The target is an acyltransferase from Bacteroidaceae, or possibly one domain of it: MINKLKTLICMTLMRLPMAGTLRGRFAVMAGVRLRVPNGEKPHLFVGENVRLDHLNPDGIEIGNWTTLATGVVILSHYLSPELPQKGFTFITGKVKIGHACFIGANSVICKNISIGDNSIVGAGSIVTKDIPDNEIWGGNPAKFIKKRN

The starting design is a 64-residue minibinder: MRRKLEKIRELERNRERLLKYLEKQFKEEVKEEGDPEDPEAIYELQKEVVNKVVDEAIAEELAS

Predicted starting complex, target first:
């Protein structure tokens, strides 16, 4: 109960104007997992209006130095309709984003997606497939554009 | 050194803005539903979260 209240507090505060790296610290306190290699300091940039899954924040894992630009949506669960009398089944998924990624503004990262290190998602993209390391993808659905060097 | 101090000043400005928002929300909050929720306890937790996040950020700047 207290952990869920703390998650809600953090994610509500993230909607206020602040530095993006400070907003990233609130995301981590809310339960998002940040991978920080030995010897590095935590550095996650979270833009304004980024929507993280408050119902399953620990299903989101992000590598250090990644940027989530303005309006990015990360989905780490969904409700699956079941029997009519039972409504929906809560289904958790995971999203893993690598080190030093840039997730472009207003993109959606679907559940159970892995994005490799040093990869870029173009603005306005809907990511429905895994993205390897060192690649640039974009569009709806997002598709490979080119390798990063 | 000057870059660290400017980052710390930015963090303090963010802390002040967040705490001022929380204080205003607390003073204006009206419980019309009869919810047993303790508004003072929630407000104290909100402040604790803000201060902990900012304190940790400042400590990391000073340690670099």
């Amino acid at each position: 109960m207290i952990n869920k209240l703390k998650t809600l507090i953090c994610m509500t505060l993230m909607r206020l104007p602040m530095a993006g790296t400070l907003r990233g610290r609130f995301a981590v306190m809310a339960g998002v997992r940040l991978r920080v290699p030995n010897g590095e300091k935590p550095h996650l940039f979270v833009g304004e209006n980024v929507r993280l899954d408050h119902l399953n924040p620990d299903g989101i894992e992000i590598g250090n130095w990644t940027t989530l630009a303005t309006g990015v949506v990360i989905l780490s669960h969904y409700l699956s309709p079941e029997l009519p009398q039972k409504g929906f089944t809560f289904i958790t998924g995971k999203v893993k984003i690598g080190h030093a990624c840039f997730i472009g503004a207003n993109s959606v990262i679907c559940k159970n997606i892995s994005i490799g290190d040093n990869s870029i998602v173009g603005a306005g993209s809907i990511v429905t497939k895994d993205i390897p390391d060192n690649e640039i993808w974009g569009g709806n659905p997002a598709k490979f554009i080119k390798k990063r060097n | 050194m000057r870059r660290k101090l400017e980052k710390i000043r930015e963090l303090e400005r963010n802390r002040e803005r967040l705490l001022k928002y929380l204080e205003k929300q607390f003073k204006e909050e009206v419980k019309e539903e009869g919810d047993p929720e303790d508004p003072e306890a929630i407000y104290e937790l909100q402040k604790e979260v803000v201060n902990k996040v900012v304190d940790e950020a400042i400590a990391e700047e000073l340690a670099s």

The site is largely hydrophobic. The target's helices contribute Leu5, Ile9, Leu13, Leu22, Phe26 and Met29, and a loop adds Leu16 through Ala19. Arg25 and Lys41 bring positive charge. The binder's first helix lies along the loop, while its second runs from the target's Ile9 toward Arg25. All structures and binding effects described here are inferred by computation, not observed in experiments.

In the first round, the R17E, L22Q, V53L variant is predicted to engage the target far less strongly than the starting design, which remains the working design. Binder Arg17 and Leu22 only graze the target, but Val53 nestles against its Arg25, Phe26 and Met29. The variant has no reliable pose. Leucine may crowd position 53, though the substitutions cannot be judged separately.

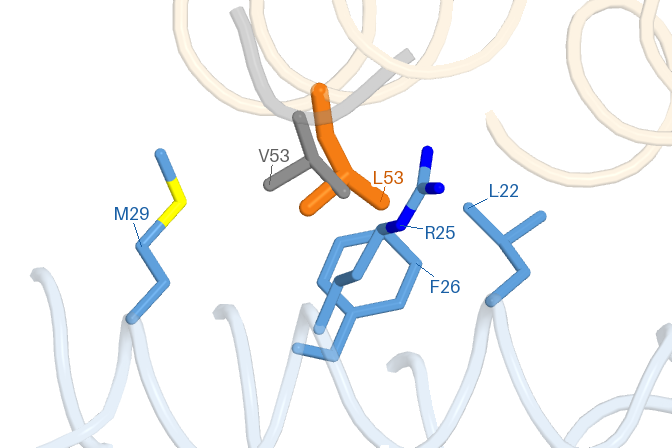
V53L beside target Leu22, Arg25, Phe26 and Met29, with the old side chain gray, the new one orange and target residues blue. In every panel, a dashed line is a polar contact in that particular model; the text counts only contacts that most of the models share.

With K52Y, E56W and E60Y, predicted binding falls sharply. On the second helix, Lys52 lies against target Met29, Glu56 brushes target Arg25, and Glu60 forms a salt bridge with that arginine. Aromatic rings add bulk and cannot replace the charge pairing, which may be why no dependable complex emerges.

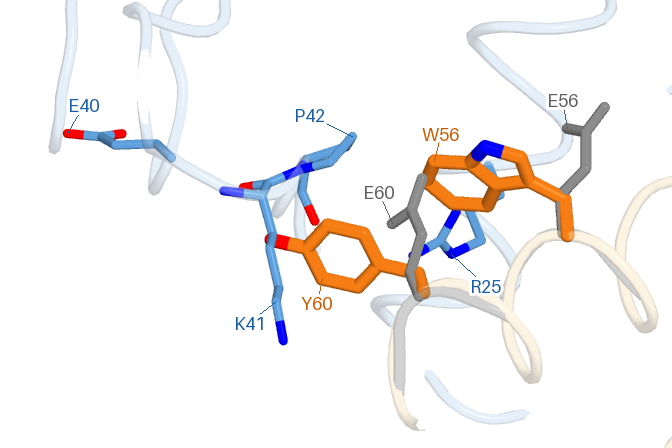
E60Y and E56W near target Arg25, Lys41 and Pro42, overlaid on the working design's pose.

L45K, K52R and A63K leave the modelled hold on the target much looser. Binder Leu45 covers target Leu5 and Ile9, a greasy patch ill suited to a charge, and position 63 is near target Lys41, where lysine could be repelled. Either might explain the uncertain placement.

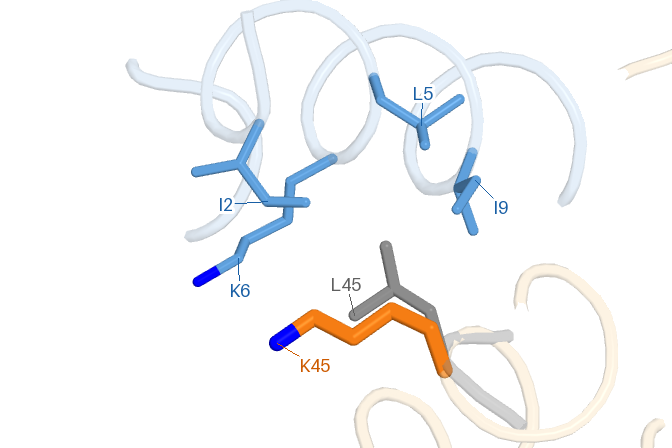
L45K near target Leu5, Lys6 and Ile9, overlaid on the working design's pose.

Engineered into the working design, E10D, E60L and A63E greatly loosen predicted binding, and no pose can be trusted. Binder Glu10 and Ala63 are peripheral, whereas leucine at 60 cannot pair with target Arg25. A new acid at 63 does not rescue the combination.

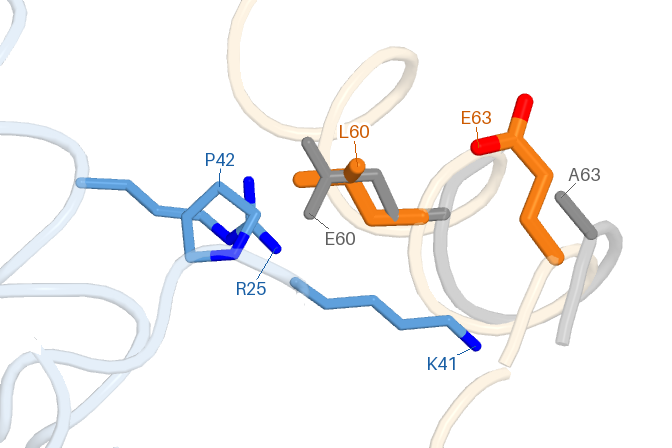
E60L and A63E near target Arg25, Lys41 and Pro42, overlaid on the working design's pose.

The K52W, E56Y, E60Y variant is expected to engage the target far more weakly than the working design. This second aromatic arrangement also lacks a credible pose, and it again removes the acids that face target Arg25.

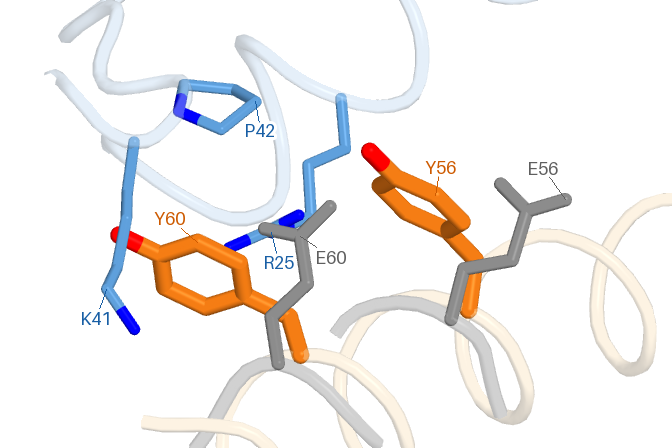
E60Y and E56Y near target Arg25, Lys41 and Pro42.

With A57Q alone, computed binding drops steeply. The methyl group of binder Ala57 rests against target Arg25. Glutamine probably needs more room than this gap offers, although the variant's position is too uncertain to show a clash.

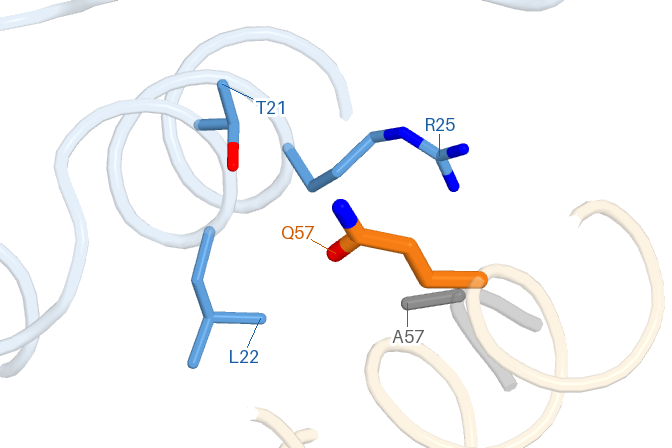
A57Q beside target Thr21, Leu22 and Arg25.

L18Q leaves the predicted grip far looser. Leu18, on the binder's first helix, sits among target Leu16, Met18 and Phe26. Burying a polar amide there would cost it its hydrogen bonds to water, a plausible reason why no convincing pose remains.

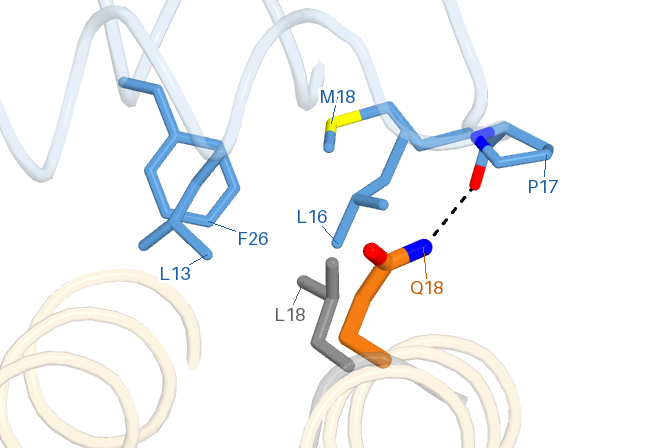
L18Q among target Leu13, Leu16, Met18 and Phe26.

Introducing L11V greatly weakens modelled binding and leaves the pose unresolved. Binder Leu11 leans on target Leu22. Valine is also hydrophobic, but it is shorter and less comfortable in a helix, so reach or helix stability may be at issue.

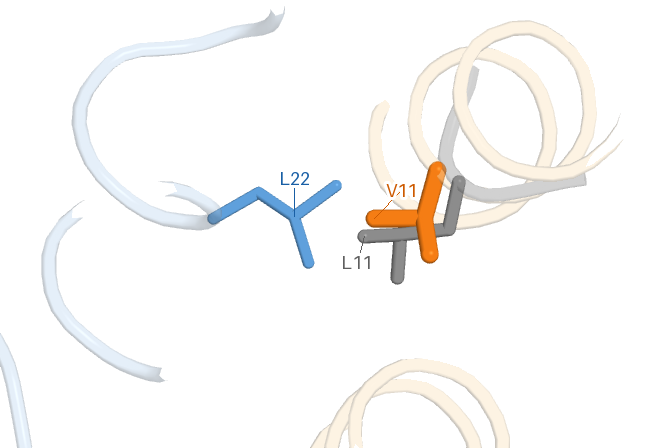
L11V beside target Leu22.

The N14A, L18W, E60N variant engages the target far less strongly in the prediction, with no settled pose. Alanine cannot make the hydrogen bond from binder Asn14 to the backbone of target Ala19, tryptophan may overfill position 18, and asparagine has no charge to offer target Arg25. Any of these could contribute.

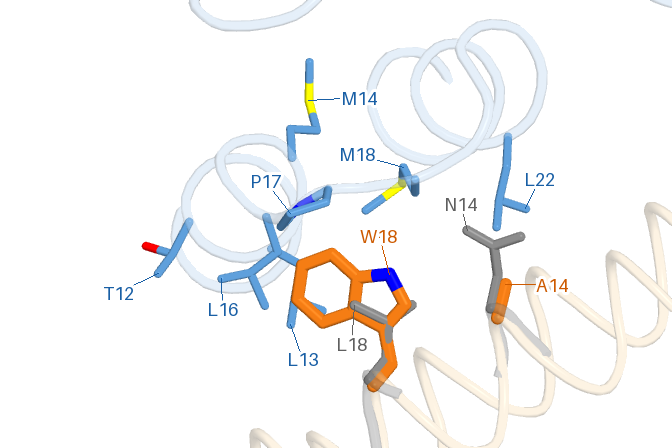
L18W and N14A near target Leu16, Met18 and Leu22, overlaid on the working design's pose.

Under L22Q, K52Q and E60G, expected binding declines steeply and the placement becomes unreliable. The glutamines alter positions near target Leu13 and Met29. Glycine gives up the side chain that meets target Arg25 and Pro42, and may also soften the helix.

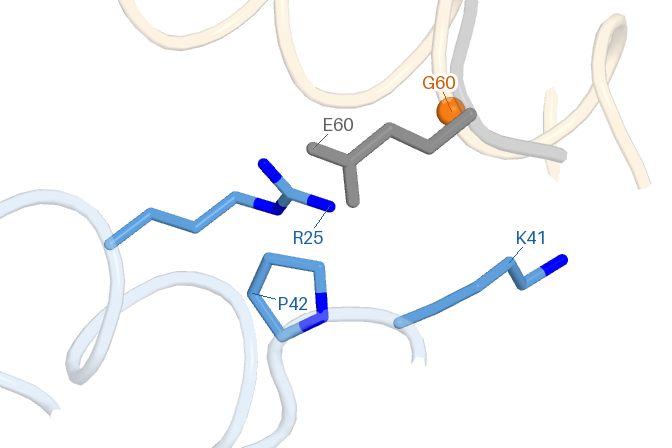
E60G near target Arg25, Lys41 and Pro42.

L18F, V49L and A57H leave the computed hold much looser, without a trustworthy pose. Each enlarges a side chain already touching the target, including Val49, which meets target Ile9 and Phe26. Histidine at 57 is a suspect, given the result with glutamine, but is not tested alone.

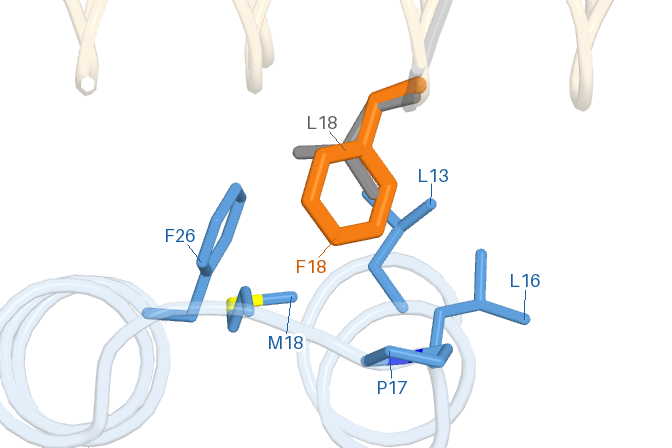
L18F among target Leu13, Leu16, Met18 and Phe26, overlaid on the working design's pose.

Built into the working design, L11H, R17K and E56K loosen predicted binding. None of the new side chains keeps a lasting contact, so position 11 lets go of target Leu22. Binder Val49 and Val50 pick up target Leu13 and Phe26, but contacts elsewhere with target Met18, Met29 and Lys41 lapse. The contacts do not explain why this loss is milder than with L11V.

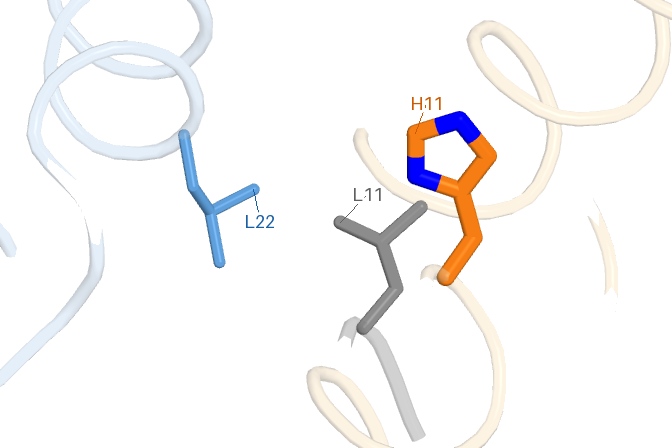
L11H beside target Leu22.

The Y21W, Q46E, E60S variant is predicted to bind far less strongly than the working design and finds no dependable pose. It enlarges the ring over target Leu16, puts a charge beside hydrophobic target Ile9, and once more gives up the salt bridge to target Arg25.

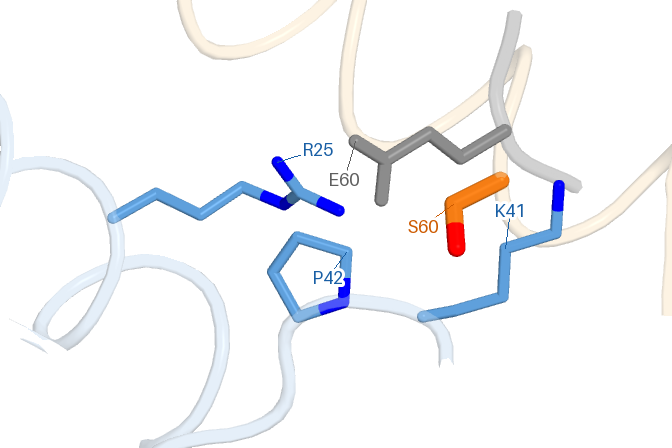
E60S near target Arg25, Lys41 and Pro42.

With E10S, modelled binding goes down. Binder Glu10 just brushes target Ala19, and serine makes no persistent contact. So small a change hardly explains the result; serine's weaker preference for helices may play a part.

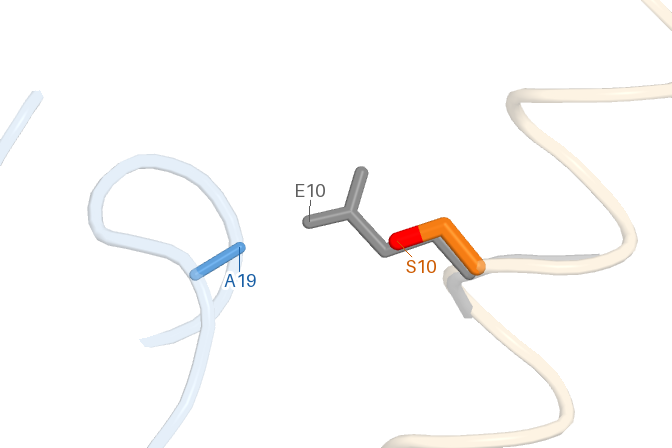
E10S near target Ala19.

N14K leaves the expected hold far looser, and the pose is in doubt. Binder Asn14 fits against target Met18 and Leu22 while hydrogen-bonding to the backbone of Ala19. A long, charged lysine probably cannot reproduce that close geometry.

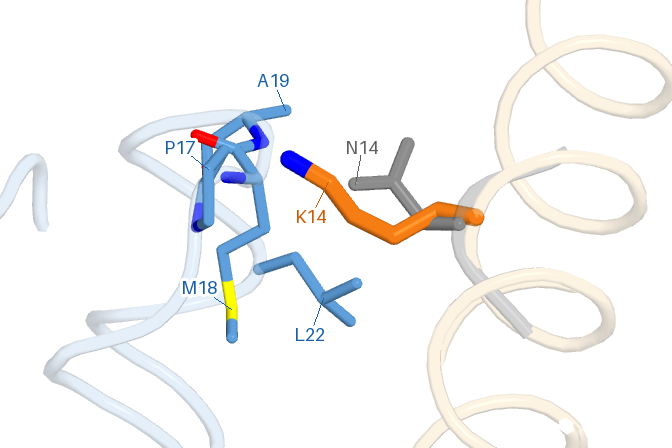
N14K near target Met18, Ala19 and Leu22, overlaid on the working design's pose.

Placed in the working design, A57G weakens predicted binding, though less than A57Q does. Without the methyl group, only a glancing contact with target Arg25 remains. Alanine seems to fill the space without crowding it, and it also favors a helix.

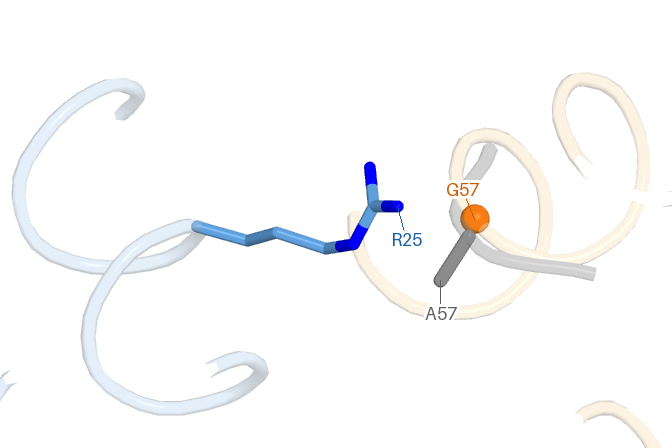
A57G beside target Arg25.

The V49Y variant is predicted to engage the target more strongly and becomes the working design. Valine touches target Ile9 and Phe26; tyrosine keeps Ile9 and trades Phe26 for Lys6, Cys10 and Met29. Binder Gln46, Val50 and Val54 gain contacts with target Leu13, Phe26 and Leu22, respectively, while binder Leu18 leaves Phe26 and Leu45 leaves Leu5. The flat ring appears to span a wider surface and reseat the second helix. Leucine here, tried only in combination, gives no comparable test.

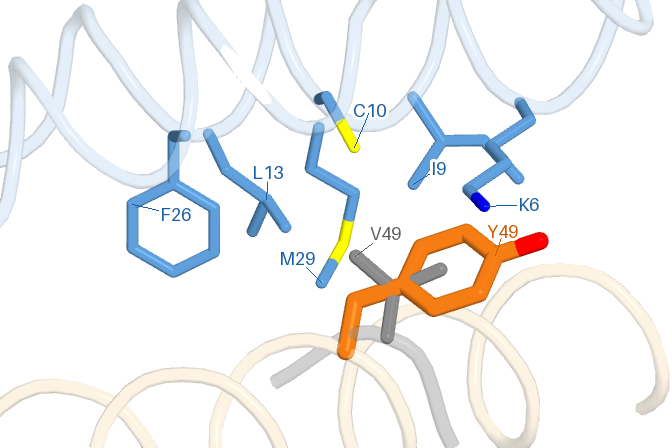
V49Y among target Lys6, Ile9, Cys10, Leu13, Phe26 and Met29.

With V53T added to this working design, computed binding falls sharply. Binder Val53 is surrounded by target Leu22, Arg25, Phe26 and Met29, and threonine retains only Arg25 and Phe26. Binder Leu18 regains Phe26, but the new contacts of Gln46 and Val50 disappear. Since the two side chains are nearly the same shape, the likely cost is a hydroxyl in nonpolar surroundings.

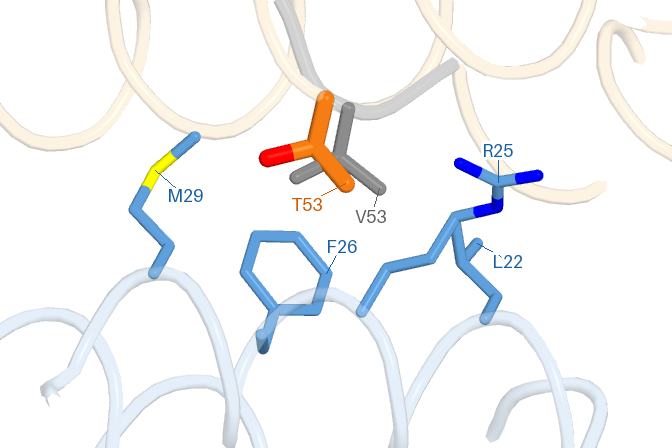
V53T among target Leu22, Arg25, Phe26 and Met29.

L22V, K31R and E60D leave the predicted hold tighter than with V49Y alone, and all are carried forward. The shorter Asp60 keeps the salt bridge to target Arg25 and also touches Lys41. Binder Val22 only skims target Leu13, against which leucine had come to rest, and loop position 31 has no lasting contact before or after. Binder Leu18 recovers target Phe26. The gain cannot be assigned to any one substitution.

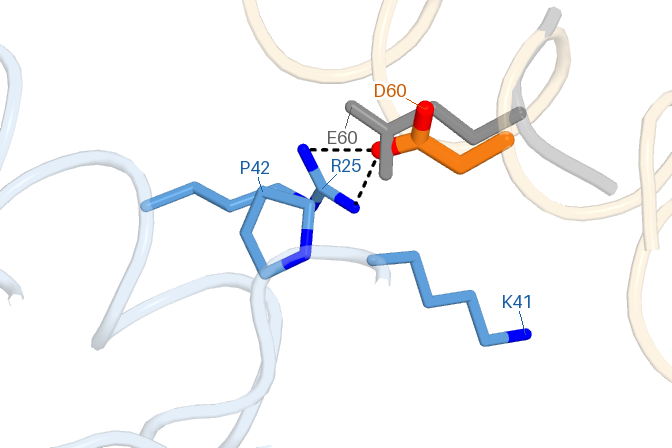
E60D near target Arg25, Lys41 and Pro42.

The best design overall carries L22V, K31R, V49Y and E60D. It is predicted to bind far better than the start, with a confidently modelled interface: MRRKLEKIRELERNRERLLKYVEKQFKEEVREEGDPEDPEAIYELQKEYVNKVVDEAIADELAS

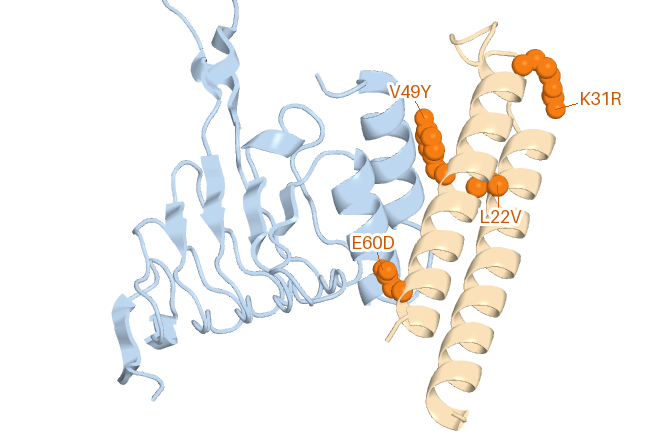
The final complex, with the target pale blue, the binder pale orange and side chains that differ from the start as orange spheres.

The predictions favor a closely fitted hydrophobic center on this target. On the binder, that means Tyr49 across target Lys6, Ile9, Cys10 and Met29, Val53 against target Leu22, Arg25, Phe26 and Met29, and Leu18 against target Leu16, Met18 and Phe26. Binder Tyr21, Leu45, Val50 and Val54 extend this surface. Around it, the models prefer asparagine at 14 for the target's backbone and alanine at 57, and they favor retaining Glu10 and Leu11, for less evident reasons.

The target's basic edge appears to want acids: binder Asp60 pairs with Arg25, and Glu61 with Lys41. Every variant lacking an acid at 60 fares far worse in prediction, although each carries other substitutions too. The computed results argue against polar groups at 18 or 53, a long charged side chain at 14, and either enlarging or removing the methyl group at 57.